The target is a bacterial KTSC domain-containing protein: MTDWVYVRSSAIRKVGYESASQRMYIDFNDSDPYYEFYGVPESVFKEFVNADSVGRYYHDYIKDQYDC

The starting antibody Fv, numbered sequentially along each chain: VH: EVQLVESGGGLVQPGGSLRLSCAASGFTFSDYNMNWVRQAPGKGLEWVGEIEDKDNRYTTHYAESVKGRFTISRDDSKNSLYLQMNSLKTEDTAVYYCARTVFVEYRGSALADVLDPWGQGTTVTVSS VL: DIVMTQTPLSLSVTPGQPASISCKSSQSLEITFGIIYLNWVLQKPGQSPQRLIYEASNRHSGVPDRFSGSGSGTDFTLKISRVEAEDVGVYYCMQNRDGKTFGQGTKLEIK

In silico complex, binder last:
Amino acid sequence: MTDWVYVRSSAIRKVGYESASQRMYIDFNDSDPYYEFYGVPESVFKEFVNADSVGRYYHDYIKDQYDC
Amino acid sequence: EVQLVESGGGLVQPGGSLRLSCAASGFTFSDYNMNWVRQAPGKGLEWVGEIEDKDNRYTTHYAESVKGRFTISRDDSKNSLYLQMNSLKTEDTAVYYCARTVFVEYRGSALADVLDPWGQGTTVTVSS
Amino acid sequence: DIVMTQTPLSLSVTPGQPASISCKSSQSLEITFGIIYLNWVLQKPGQSPQRLIYEASNRHSGVPDRFSGSGSGTDFTLKISRVEAEDVGVYYCMQNRDGKTFGQGTKLEIK
Repeated sequence: MTDWVYVRSSAIRKVGYESASQRMYIDFNDSDPYYEFYGVPESVFKEFVNADSVGRYYHDYIKDQYDC
Repeated sequence: EVQLVESGGGLVQPGGSLRLSCAASGFTFSDYNMNWVRQAPGKGLEWVGEIEDKDNRYTTHYAESVKGRFTISRDDSKNSLYLQMNSLKTEDTAVYYCARTVFVEYRGSALADVLDPWGQGTTVTVSS
Repeated sequence: DIVMTQTPLSLSVTPGQPASISCKSSQSLEITFGIIYLNWVLQKPGQSPQRLIYEASNRHSGVPDRFSGSGSGTDFTLKISRVEAEDVGVYYCMQNRDGKTFGQGTKLEIK
């Protein structure tokens, strides 16, 4: 079961997470179907969706940090 | 002001078909997900389905009770939402509401999706 | 499907007295700290439904502060501290974690 969190961001519409598989999904605004990231700890997902800037958090902690 | 007005309800026999419309005004229709929710006489609310906005390629989602029989579509150029109902059953007798999904901030960047507003409804009666 | 169960199904309250409505879900509606997929909707007599509470405890704009929501996991409560005549109607909880599912509704009447 993938749980989706909508976020206020110019670049990201929503973030999905599957805890059983540690898979995270990012649905970027005006883009193809969502991108998939592997091996993402739940704590990282939690910090990401709770961040004041989801776009900055993505750039600093997600982009190029997890296989996708 | 933001308004949603449903139409197309009426009397139809079991096995028949009917198409409902929802006319939207007062907002940029193409930016919002839209929903159908129904209420059988003397009963509670039942979500029928949702169609996503233009940026999410109009993806549709349905309640199990209507999958394969109902189709949600929209025409953004006409600010209109549609519900095509096929293979109608007596259980489909209800007032049908359209409702807009809006996103509200509640903490940090996270958003909650909320149904607001709702239309006044159109009545569908499926009876022999 | 996530099943939503409300109790009681009917409430009759003397004006000025409190009211409490319970809503239970068949699965957790809380996925991470602070994200809860539980909403309350009110349908006044002869009217379309209207938003009341989102994320279990947050009142929508224009909702009086005598309404309060609480709960976590699978157990949620809506309370009205002092019921007024305008509060009559049917109250529904709704989950939006997986599709949307409403409870059966609780009809609030004035005694």

All structures and binding outcomes here are computed rather than measured.

VH E52 forms a salt bridge with target K14, while VH D55 has no steady partner. Does changing E to L at position 52 and D to L at position 55 impair binding?

Prediction: Yes, modelled binding is impaired. VH L52 loses contact, and VH L55 only grazes target R13 and N29, though VL T32 gains contact with target E42. In this setting, the lost bridge may go uncompensated. The starting design remains the running best.

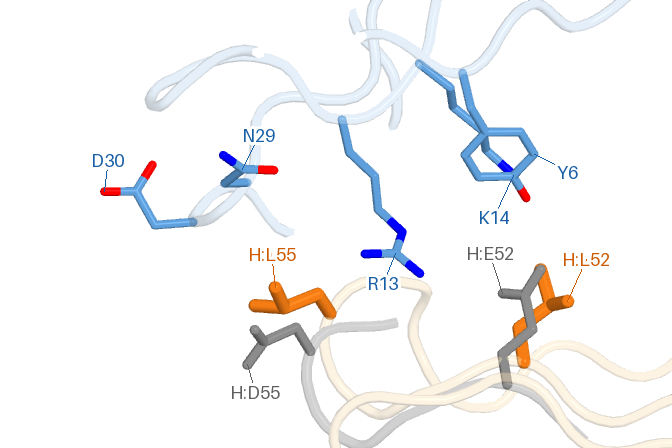
VH E to L at position 52 and D to L at position 55 near target R13, K14 and N29, with old side chains gray, new ones orange and target residues blue. Only one of the repeated predictions is pictured each time, with dashes for its possible hydrogen bonds; the discussion ignores those that don't recur across predictions.

The next variant changes VH D to E at position 55, VH G to S at position 108 and VL R to Y at position 97. VH G108 brushes target R8, A51 and D52; VL R97 rests against target M1 and pairs with target D3. What happens to complex formation?

Prediction: It is strongly disfavoured, with no reliable pose. Tyrosine cannot replace arginine's charge, which may contribute.

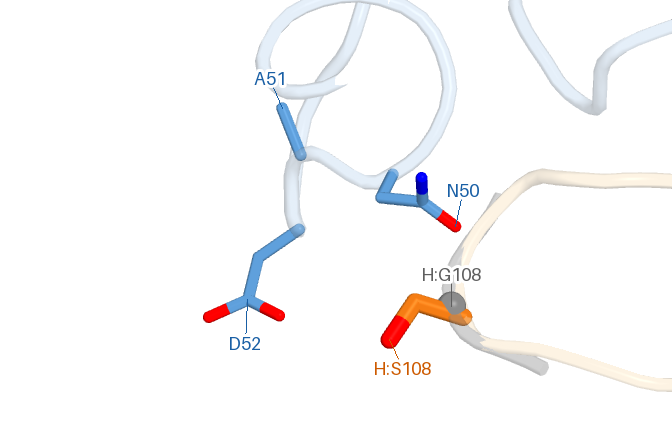
VH G to S at position 108, with target N50, A51 and D52.

In VH, R57 grazes target D32, R107 hydrogen-bonds to target N50, and L111 lies along target Y6, V7 and R8, bonding backbone to backbone with the tyrosine. Do R to N at position 57, R to S at position 107 and L to A at position 111 make a better binder?

Prediction: No, it is predicted far worse, and its placement is uncertain. Alanine probably gives up much of leucine's packing.

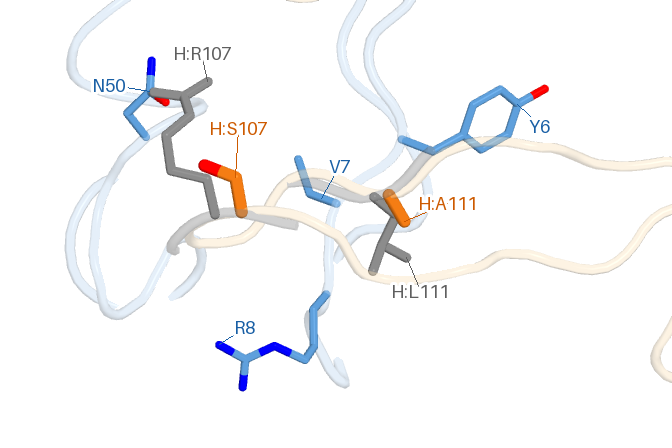
VH L to A at position 111 and R to S at position 107, with target Y6, V7, R8 and N50.

Do VH L to P at position 111, beside target Y6 to R8, and VL R to S at position 97, beside target M1 and D3, impair binding?

Prediction: Yes, expected binding drops sharply, and no clear pose emerges. Proline lacks the backbone NH for strand pairing and serine cannot form a salt bridge, so either could be responsible.

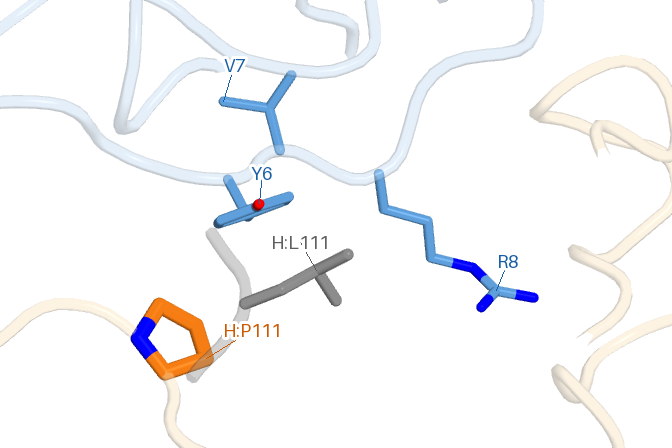
VH L to P at position 111, with target Y6, V7 and R8.

VL I31 contacts target D3, and VL I35 contacts target V5. How does the complex fare with I to N at position 31 and I to F at position 35, plus VH L to A at position 111 on the target's Y6 strand?

Prediction: Its formation is strongly disfavoured, leaving the contacts unresolved. Losing VH L111 is again a suspect, though it is not isolated.

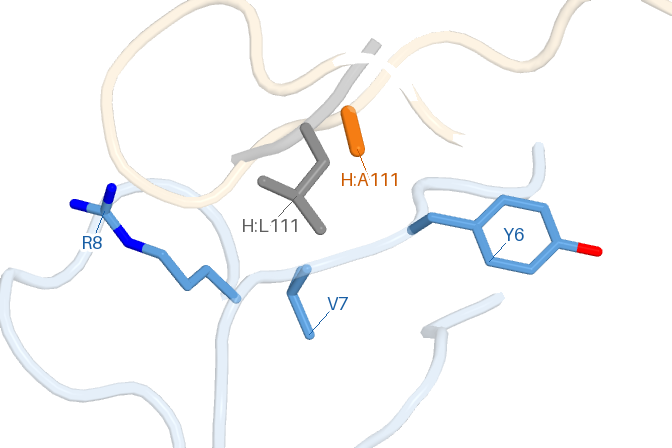
VH L to A at position 111, with target Y6, V7 and R8.

In VL, I31 touches target D3, F33 target K46, and R97 target M1 and D3. Is a variant with I to V at position 31, F to Y at position 33 and R to Y at position 97 the better binder?

Prediction: No, it is predicted worse, without a dependable pose. The first two changes are conservative, so suspicion falls on the lost charge.

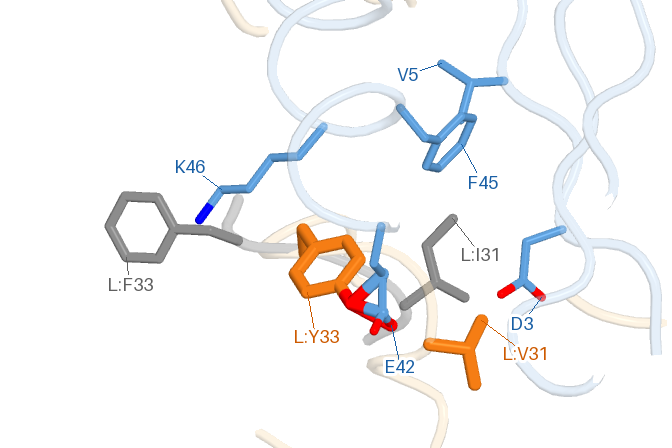
VL I to V at position 31 and F to Y at position 33, with target D3, F45 and K46.

VH S109 hydrogen-bonds to the backbone of target R8, A51 and D52, and VL R97 pairs with target D3. Do S to I at position 109 and R to K at position 97 impair binding?

Prediction: Yes, computed binding is much weaker, and the pose is unsettled. Isoleucine adds bulk and removes a hydroxyl, while lysine keeps the charge but perhaps not the reach.

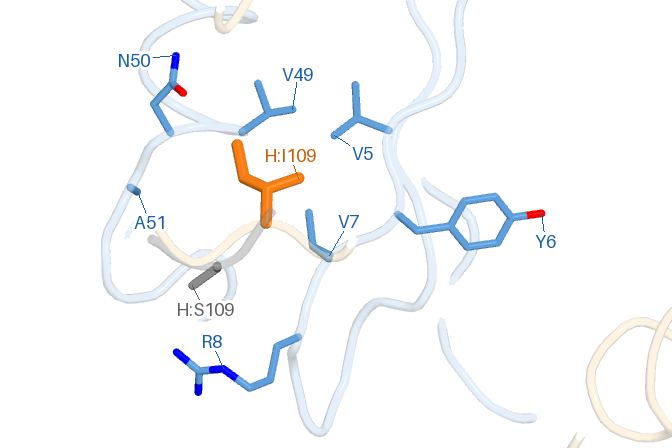
VH S to I at position 109, laid onto the earlier pose, with target R8, V49 and A51.

What follows for the complex from VH G to Y at position 108, at the edge of target R8, A51 and D52, and VL R to F at position 97, the partner of target M1 and D3?

Prediction: Formation is strongly disfavoured. With no trustworthy pose, crowding by tyrosine and the missing salt bridge are only candidate explanations.

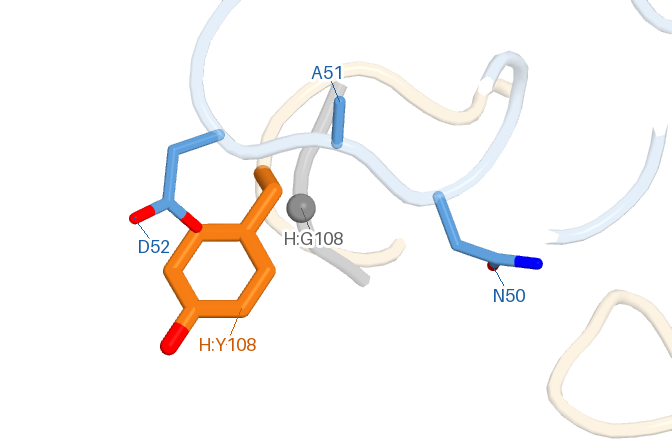
VH G to Y at position 108, with target N50, A51 and D52.

VL I31 and D98 lean on target D3 and M1, respectively. Do I to N at position 31 and D to Q at position 98 give a better binder?

Prediction: No, it is predicted worse and cannot be placed reliably. Packing against the target's N-terminus may suffer.

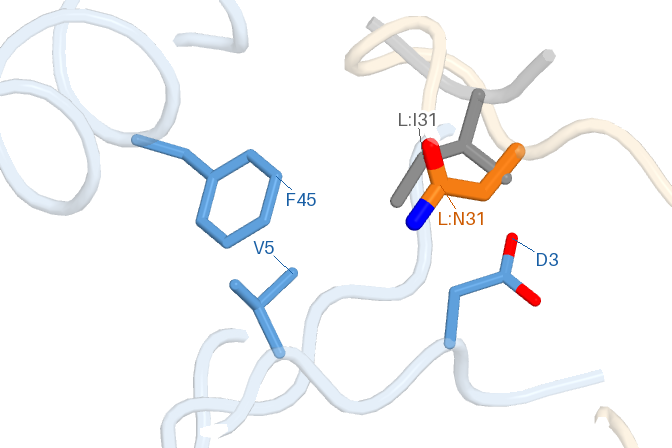
VL I to N at position 31, with target D3, V5 and F45.

VH N56 lies against target R13 and hydrogen-bonds to it, while VH D55 is unengaged. Do D to R at position 55 and N to R at position 56 impair binding?

Prediction: No, modelled binding is about the same. VH R55 skims target N29 and D30. VH R56 forms a salt bridge with target D27 and bonds to the backbone of target F28, but repulsion from target R13 may cancel the gain. Neither change is kept.

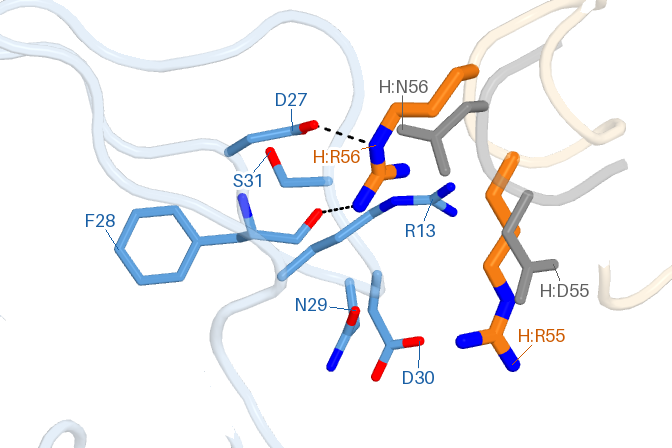
VH D to R at position 55 and N to R at position 56, with target R13, D27, F28 and N29.

VH D53 pairs with target R13, while VL I31 and R97 both meet target D3. How do D to Q at position 53, I to R at position 31 and R to M at position 97 affect complex formation?

Prediction: It is disfavoured, and the geometry is uncertain. Two salt-bridging residues are gone, and the new arginine apparently does not make up for them.

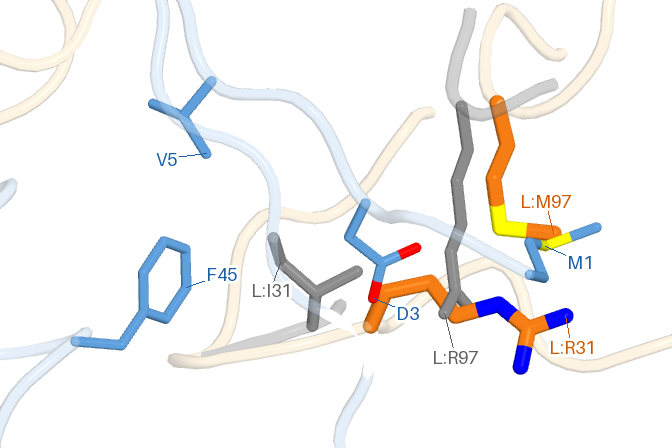
VL I to R at position 31 and R to M at position 97, with target M1, D3, V5 and F45.

VH G108 lightly contacts target R8, A51 and D52, as VH A110 does target V5, Y6, V7 and V49. Is a variant with G to P at position 108 and A to I at position 110 the better binder?

Prediction: Yes, it is predicted better and becomes the running best. The VH P108 backbone hydrogen-bonds to target R8. VL T32 gains a bond to target N50, while VL F33 leaves target K46. VH I110 still makes only light contact, but its larger nonpolar surface may suit the target's valines.

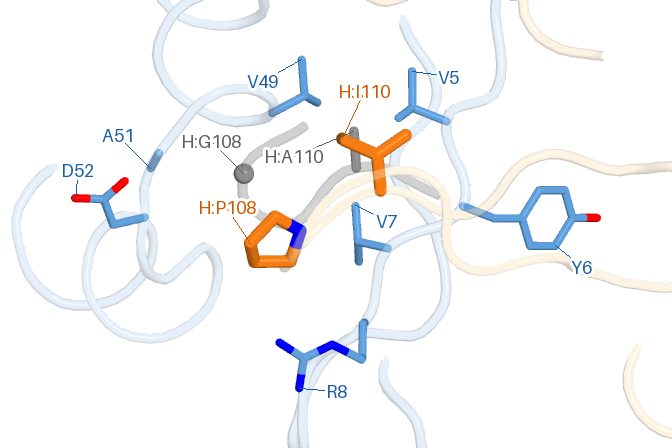
VH G to P at position 108 and A to I at position 110, with target V5, V7, R8 and V49.

VH N33 now just grazes target Y6, and VH D55 and Y106 have no steady contacts. Do N to E at position 33, D to L at position 55 and Y to F at position 106 impair binding?

Prediction: No, predicted binding improves, and all three carry forward. VH E33 forms a salt bridge with target R13 and VH L55 settles against target N29, while VH F106 stays unengaged. These gains plausibly outweigh losses such as the bond from VH R107 to target N50.

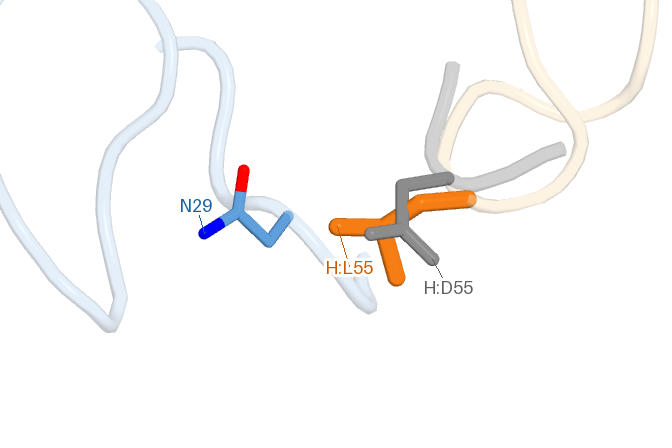
VH D to L at position 55 beside target N29, with the old binder laid onto the new pose.

VH S109 now bonds to the backbone of target R8 and A51, and VL I31 touches target D3. What do S to T at position 109 and I to E at position 31 do to complex formation?

Prediction: It is disfavoured. VH T109 keeps the bond to target R8, trades target A51 for V49 and presses on target D52. VL E31 sits against target D3, so like-charge repulsion is one likely cost.

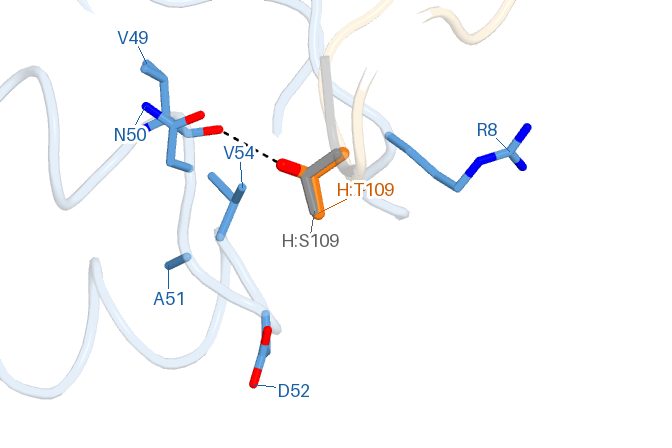
VH S to T at position 109, with target R8, V49, A51 and D52.

VH E52 now only skirts target R13 and K14, while VH E105 forms a salt bridge with target R8. Do E to M at position 52 and E to W at position 105 yield a better binder?

Prediction: No, it is predicted far worse. VH M52 finds no steady partner, and VH W105 hardly reaches target R8. The broken bridge is the likelier cause.

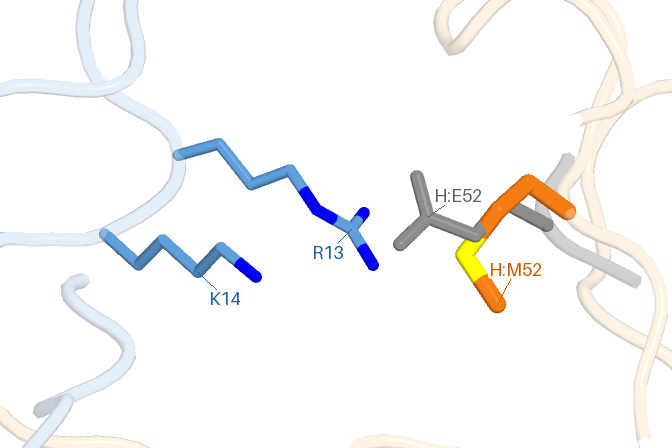
VH E to M at position 52, with target R13 and K14.

Does binding suffer with VH E to L at position 52, on the fringe of target R13 and K14, and VH A to V at position 112, which has no steady contact?

Prediction: No, computed binding improves greatly, making this the running best. VH L52 packs against target R13, while VH V112 stays off the target. VH N56 and R57 settle on target N29 and D30, and VH R107 regains target N50. With the bridge to target K14 already gone, leucine may add packing cheaply, though valine could also help by shaping its loop.

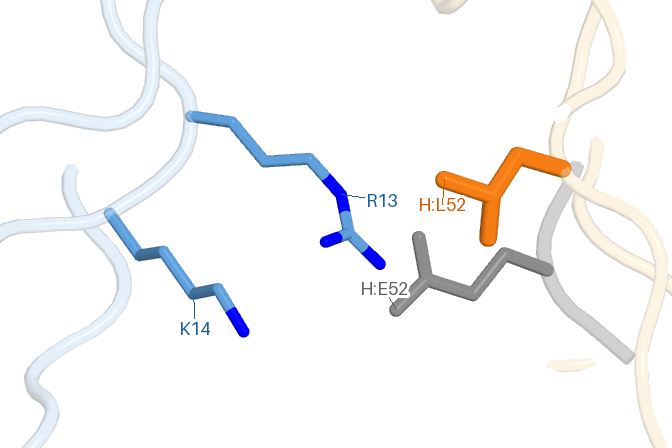
VH E to L at position 52, with target R13 and K14.

VH L111 still lines target Y6 to R8, and VL F33 covers target K46, V49 and N50. How does the complex respond to L to G at position 111 and F to R at position 33?

Prediction: Its formation is strongly disfavoured, with no credible pose. Removing nonpolar packing from both strand and helix probably explains it.

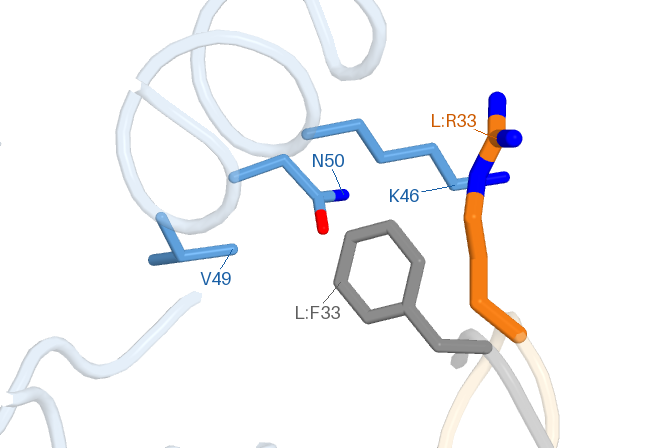
VL F to R at position 33, laid onto the earlier pose, with target K46, V49 and N50.

VH D53 now lacks a steady partner, and the VH P108 backbone bonds to target R8. Do D to N at position 53 and P to G at position 108 make the better binder?

Prediction: No, it is predicted comparable and is not kept. VH N53 remains unengaged and VH G108 makes the same backbone bond, suggesting that proline is dispensable here.

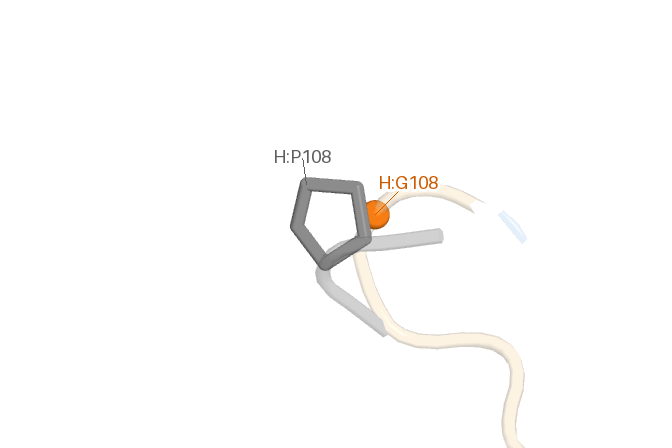
VH P to G at position 108, with no target residue close enough to be drawn.

The best design overall, predicted to bind far better than the start, carries VH E33, L52, L55, F106, P108, I110 and V112: VH: EVQLVESGGGLVQPGGSLRLSCAASGFTFSDYEMNWVRQAPGKGLEWVGEILDKLNRYTTHYAESVKGRFTISRDDSKNSLYLQMNSLKTEDTAVYYCARTVFVEFRPSILVDVLDPWGQGTTVTVSS VL: DIVMTQTPLSLSVTPGQPASISCKSSQSLEITFGIIYLNWVLQKPGQSPQRLIYEASNRHSGVPDRFSGSGSGTDFTLKISRVEAEDVGVYYCMQNRDGKTFGQGTKLEIK

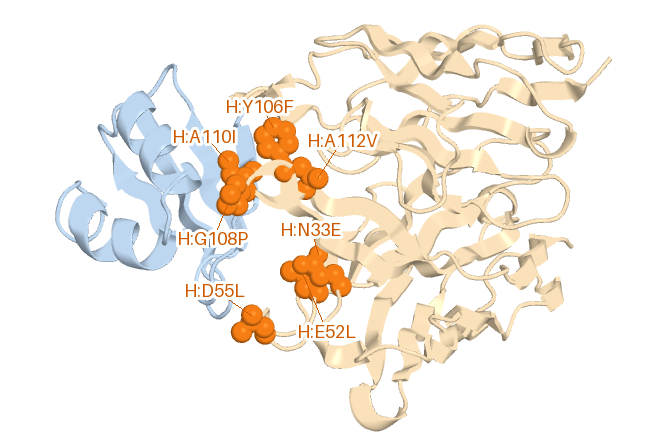
The final complex, with the target pale blue, the binder pale orange and side chains that differ from the start as orange spheres.

The predictions favour a VH loop paired with the target's Y6 to R8 strand: leucine at 111 for packing, a small serine at 109 for hydrogen bonds, nonpolar I110 against target V5 and V49, and acidic E105 opposite target R8. Around target R13 and N29, they favour acidic VH E33 alongside leucines at VH 52 and 55. In VL, they favour R97 opposite target D3, nonpolar I31 and I35 on the target's first strand, and aromatic F33 on its helix.

They argue against shrinking VH L111, enlarging VH S109, breaking the salt bridges to target R8 or D3, and placing like charges together. Because every variant combines changes, each single position's role remains an inference.